# A minibinder for a Terriglobia S18P acetyltransferase

The starting design is a 70-residue minibinder of strands and helices that has no well-defined position on its target, the SSU ribosomal protein S18P alanine acetyltransferase from Terriglobia. All structures and binding effects here are computed, and none has been tested by experiment.

Target sequence: MEKRFAVRRVKPSDIPAILEIETASFGPDAYDRKLFAEYTRNCGELFLVALEGTRVVGYAITCLCAAKSGIRAELVSLAVHPTVLGKGAAPALMESILRRLKLRRVSRFGLTVKVMNTRAIGFYKKYGFRRLRRVPRYYEDGADGFLFVKDL

Starting design: MKATFKNVRVFYDPKQERLILAHDGGPILGQPIPLPKEEAKKFIERLKKEKPSDEEAKEMYQKLLEEKEN

Each variant is built on the baseline, the best design up to that point, and compared with it.

1. The F11M/I20L variant's predicted affinity is roughly maintained. Both mutations exchange one hydrophobic side chain for another, in the binder's second and third strands. Neither design can be placed reliably on the target, so there are no contacts to compare, and the baseline stays.

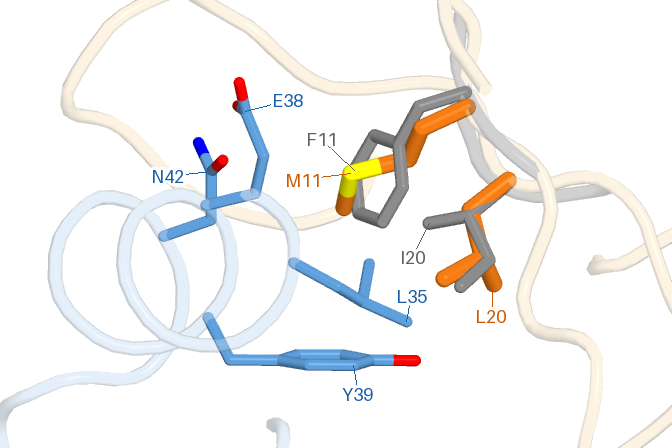
F11M/I20L with target Leu35, Glu38, Tyr39 and Asn42; old side chains are gray, new ones orange and target residues blue. The close-ups each come from a single predicted structure, whose polar contacts are dashed; the description keeps to bonds found in a majority of the models.

2. For D13R/A22N, the predicted call is worse. The pair reverses a charge in the second strand and replaces a methyl group with a polar amide in the third. The binder's position remains uncertain, so contacts cannot explain the loss. Neither mutation is kept.

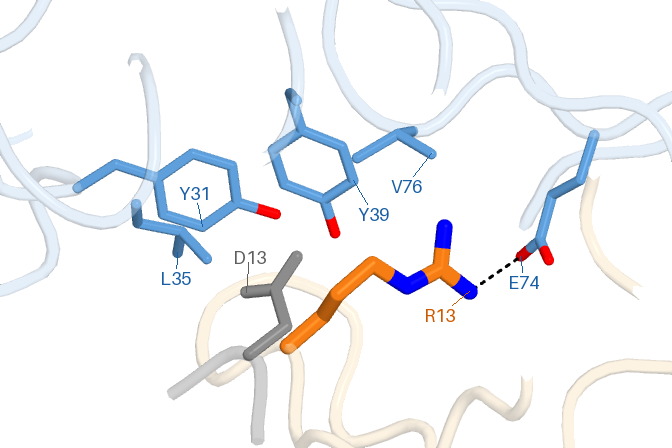
D13R with target Tyr31, Leu35, Tyr39, Glu74 and Val76.

3. For K15E, the computed result is a loss of binding relative to the baseline. A binder loop residue turns from positive to negative, but with no reliable placement before or after, no contact can be blamed. Binder Lys15 stays.

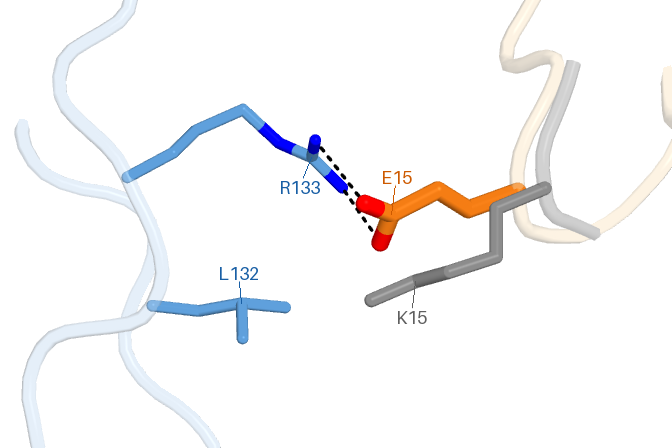
K15E, with the old binder laid onto the new pose, and target Leu132 and Arg133.

4. With K2S/R18W, the binder is predicted to bind more tightly, and it now takes up a defined position. Binder Ser2, in the first strand, hydrogen-bonds to target Glu38. Binder Trp18, in the third, hydrogen-bonds to target Tyr39 and rests against Glu74 and Val76. An indole offers both a broad face and a hydrogen-bond donor, which may help seat the binder, though neither mutation is tested alone. Both enter the baseline.

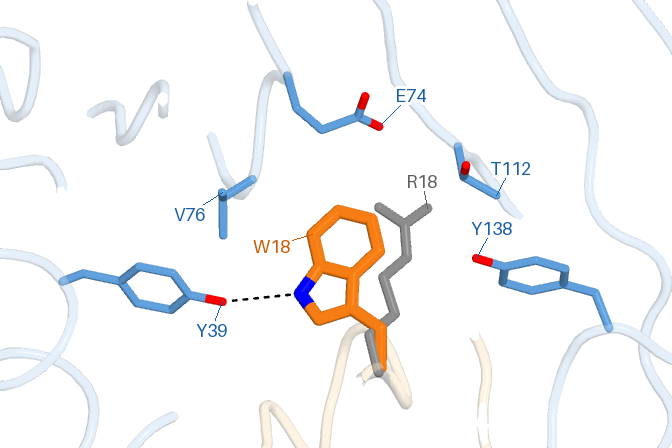
R18W with target Tyr39, Glu74, Val76 and Tyr138.

5. E17A/P27G yields a tighter binder in the model. Binder Glu17, in the third strand, lies against target Tyr139 and Glu140 and hydrogen-bonds to the latter's backbone, bringing like charges close. Ala17 contacts target Tyr138 instead, plausibly easing repulsion. In the binder's loop, Pro27 only grazes the target, whereas the Gly27 backbone hydrogen-bonds to target Asn42. Binder Ile28 shifts from target Cys63 to Asn42, the backbone of binder Gln16 bonds to target Tyr138, and binder Lys37 meets target Glu140. Binder Asp24 loses its salt bridge to target Arg41. The pair is carried forward.

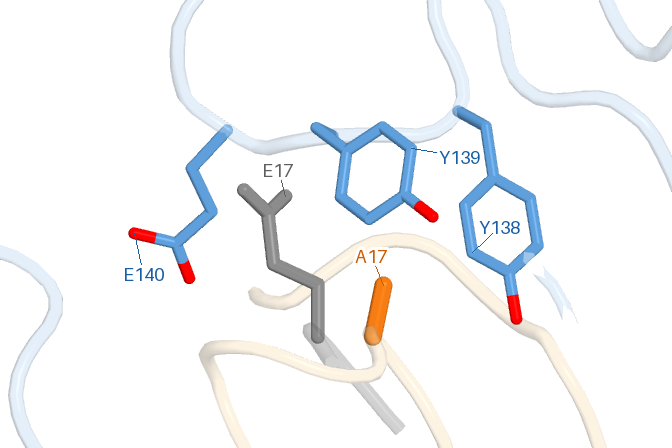
E17A with target Tyr138, Tyr139 and Glu140.

6. The P14S/G27E variant's predicted affinity decreases. Binder loop position 14 skims target Leu35 and Glu140 either way. Binder Glu27 leans on target Leu64 but lacks glycine's backbone bond to target Asn42. Binder Ile28 returns to target Cys63, and binder Ala17 and Lys37 lose their packing, so the cost may be spread across the interface. The baseline is unchanged.

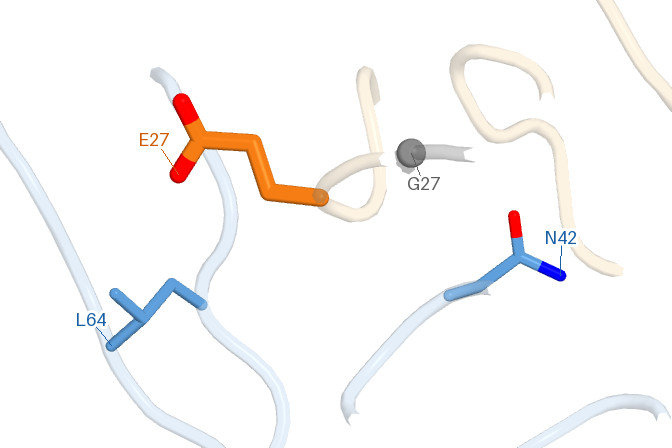
G27E with target Asn42 and Leu64.

7. For Q16M/G25E, the predicted call is worse. Binder Met16 keeps the loop's contacts with target Val76 and Tyr138, but cannot replace glutamine's hydrogen bond to the Val76 backbone. Binder Lys15 also loses its bond to target Ser77, and binder Ala17 its packing against target Tyr138. Binder position 25 only brushes target Arg41 in either form, so the losses around Met16 seem the likelier cause. Both mutations are dropped.

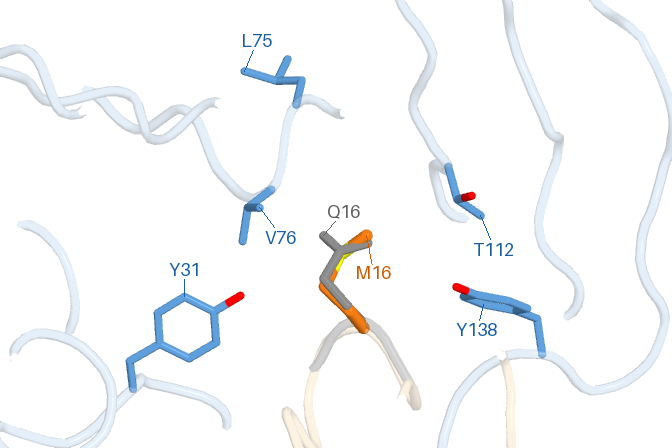
Q16M with target Tyr31, Leu75, Val76 and Tyr138.

8. For D13L/K37Q, the computed result is a large loss of binding, and the binder no longer has a reliable position. In the baseline, binder Asp13 sits against target Tyr31, Leu35 and Tyr39 and hydrogen-bonds to the tyrosines, which a leucine side chain cannot do. That probably matters most, although binder Lys37, in the first helix, also has a contact to lose at target Glu140. Neither mutation is kept.

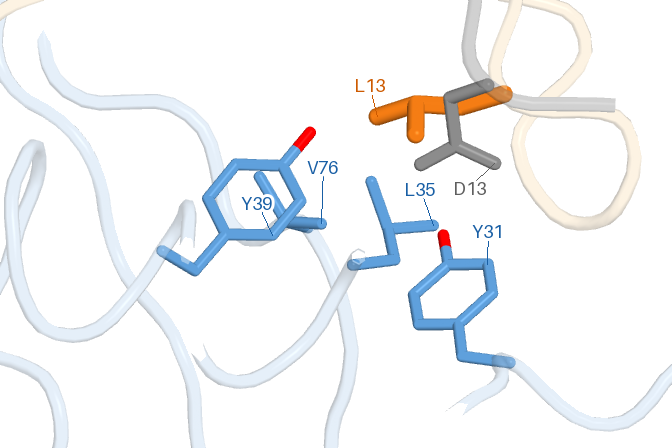
D13L with target Tyr31, Leu35, Tyr39 and Val76.

9. With K15E/A17P, the binder is predicted to bind far less tightly, and its placement becomes uncertain. Binder Lys15 forms a salt bridge with target Glu22, hydrogen-bonds to Ser77 and lies along Phe26, Asp29 and Tyr31. Glutamate would likely be repelled by this acidic site. Proline may also distort the strand where binder Ala17 meets target Tyr138. The baseline stays.

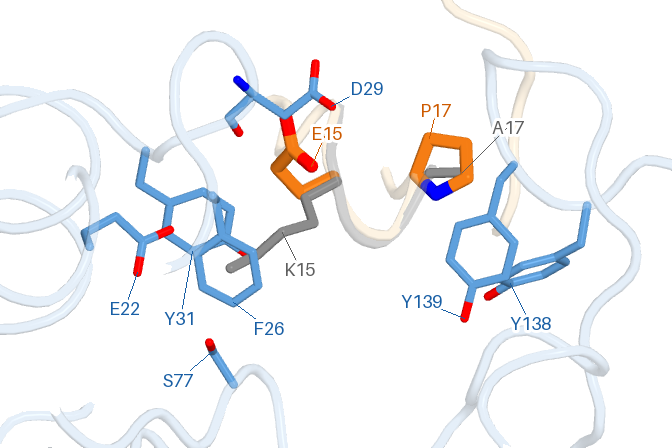
K15E/A17P with target Glu22, Phe26, Asp29, Tyr31, Ser77 and Tyr138.

10. Q31E yields a much tighter binder in the model and becomes the baseline. Both the old and new loop residues touch the target only lightly, around its Ala66 and Ala67, but glutamate also approaches target Lys68, where charge attraction may help. Nearby, binder Ile28 leaves target Asn42 for the hydrophobic Leu64 and Ile71, and binder Leu29 takes over at Asn42. Hydrogen bonds from binder Gln16 to target Val76 and from binder Gly27 to target Asn42 are lost. The gain may owe more to this repacking than to glutamate's own contacts.

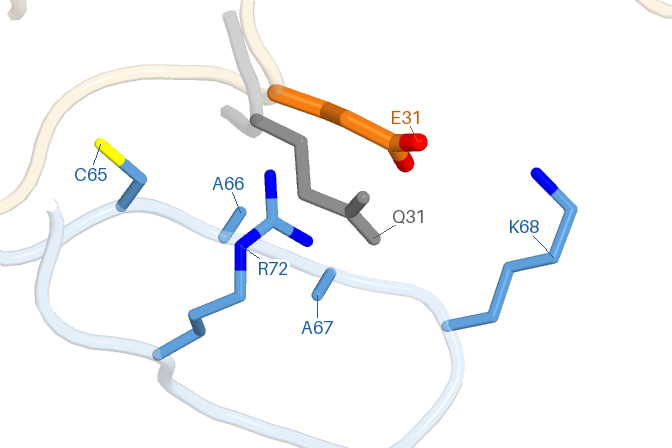
Q31E with target Cys65, Ala66, Ala67, Lys68 and Arg72.

11. G26T/P36S is expected to leave the binder better able to bind. Binder loop position 26 has no lasting contact with the target before or after, and Ser36 gives up proline's faint touch on target Glu140. The contacts do not explain the gain. Both mutations are carried forward.

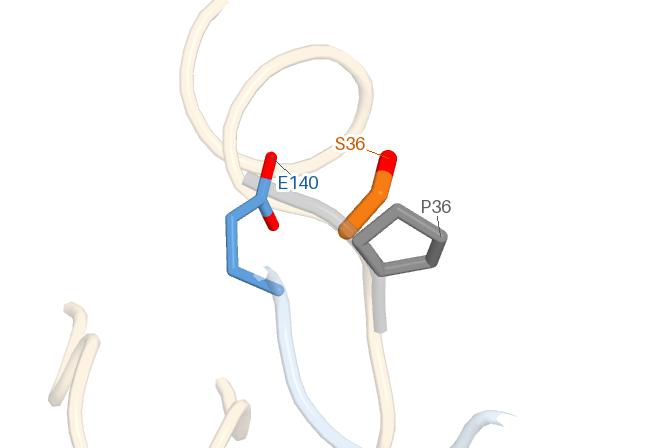
P36S with target Glu140.

12. The Y12P/E31Q variant's predicted affinity decreases sharply, and no dependable placement remains. Binder Tyr12 only grazes target Leu35, but proline removes a backbone hydrogen-bond donor and may disrupt the strand carrying binder Asp13. E31Q also undoes an earlier gain. Since previous baselines sit in place with Gln31, proline is the likelier reason the position is lost. The pair is dropped.

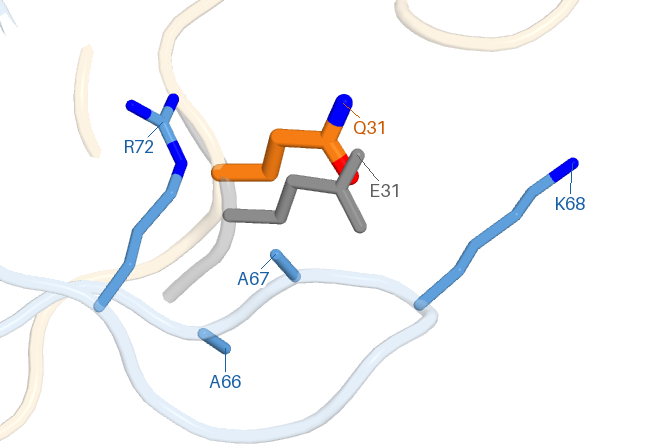
E31Q with target Ala66, Ala67, Lys68 and Arg72.

13. For K15R/L29M, the predicted call is no real difference. Binder Arg15 preserves lysine's contacts, including the salt bridge to target Glu22, and adds a hydrogen bond to the backbone of target Asp29. Binder Met29 keeps the loop's backbone bonds to target Leu64 and Ala66 but loses packing against Cys65, while binder Gln16 regains its bond to target Val76. These conservative changes may each be neutral or may offset one another. The baseline stays.

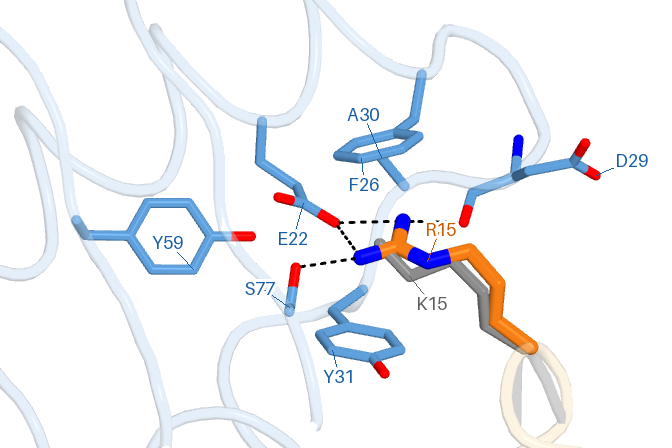
K15R with target Glu22, Phe26, Asp29, Tyr31 and Ser77.

14. For S2K/I28Y, the computed result is a large loss of binding, even though binder Lys2 turns a faint contact with target Glu38 into a salt bridge. Binder Tyr28 still meets target Leu64 and Ile71 but loses Cys65, suggesting that the ring fits less well than isoleucine. Binder Ala17 and Leu29 lose packing against target Tyr138 and Asn42 respectively, and binder Glu69 loses its salt bridge to target Lys68. Either mutation could be responsible, and neither is kept.

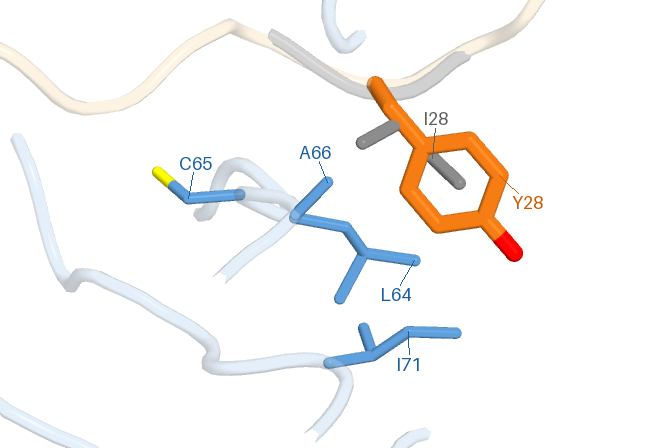
I28Y with target Leu64, Cys65, Ala66 and Ile71.

15. With F5L/G30A, the binder is predicted to bind more tightly. Binder loop position 5 makes no steady target contact in either form, and Ala30, like glycine, only brushes target Ala66. Binder Ile28 gains packing against Ala66, binder Trp18 moves its hydrogen bond from target Tyr39 to Tyr138, and binder Leu29 leaves target Asn42. Alanine may steady the loop, but its effect is not isolated. Both mutations join the baseline.

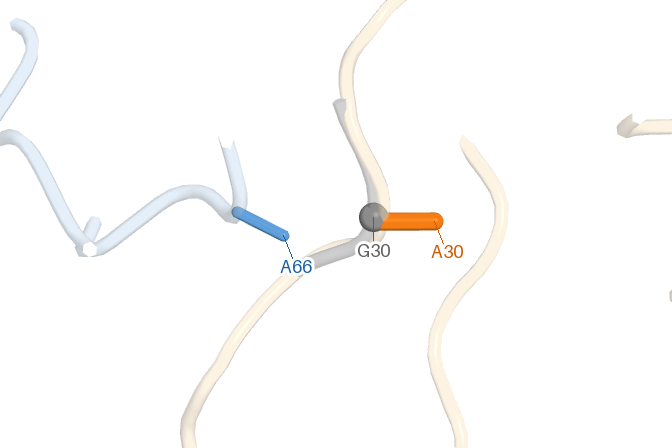
G30A with target Ala66.

16. Y12W/A30E yields a looser binder in the model. Binder Trp12 skims target Glu140 as well as Leu35, and binder Glu30 skims target Cys65 as well as Ala66. Binder Gln16 regains its bond to target Val76, and binder Pro34 settles against target Tyr138. These added contacts leave the loss unexplained, and the baseline stands.

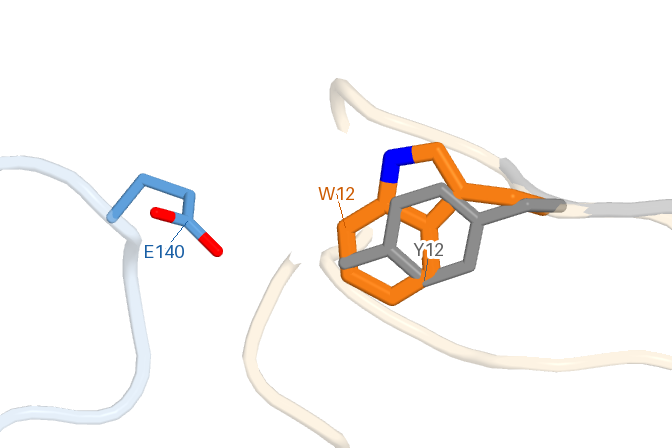
Y12W with target Glu140.

The best design overall is variant 15, which carries K2S/F5L/E17A/R18W/G26T/P27G/G30A/Q31E/P36S. It is predicted to bind far better than the starting design, with a confidently modeled interface.

Final design: MSATLKNVRVFYDPKQAWLILAHDGTGILAEPIPLSKEEAKKFIERLKKEKPSDEEAKEMYQKLLEEKEN

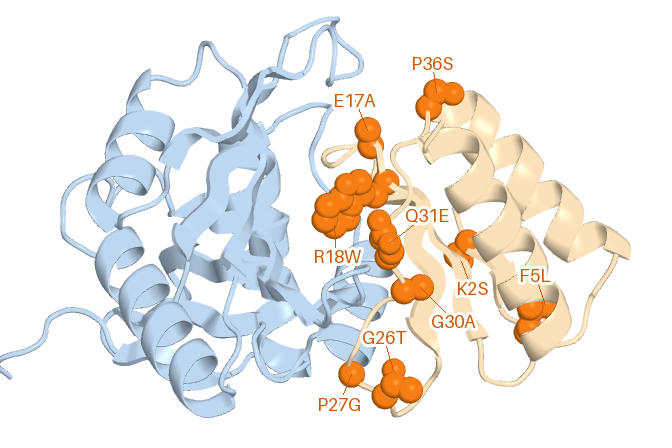
The final complex, with the target pale blue, the binder pale orange and side chains that differ from the start as orange spheres.

The predictions favor a binder that meets the target's polar groups precisely. Binder position 13 suits a short hydrogen-bond acceptor, aspartate, for target Tyr31 and Tyr39. Binder position 15 suits a long positive side chain, lysine or arginine, for target Glu22 and Ser77. Binder Gln16 and Trp18 cover target Val76 and Glu74 and bond to Tyr138, with a small, neutral alanine between them.

The favored design also lays binder Phe11, Ile20 and Ala22 against the target's helical surface from Leu35 to Asn42. Branched aliphatic side chains at binder positions 28 and 29 cover the target's Cys63 to Ala66 stretch, secured by backbone hydrogen bonds from Leu29, and methionine appears tolerated at 29. Glutamate at binder position 31 gives the only predicted gain traced to a single mutation. Salt bridges link binder Arg9 to target Glu38 and binder Glu69 to target Lys68, though neither position is varied.

The predictions disfavor an acid at binder position 15. From paired mutations, and so less certainly, they also argue against replacing binder Asp13 or Gln16, putting proline in the strands, or placing a bulky aromatic at position 28. An extra contact, even a salt bridge, does not guarantee better predicted binding.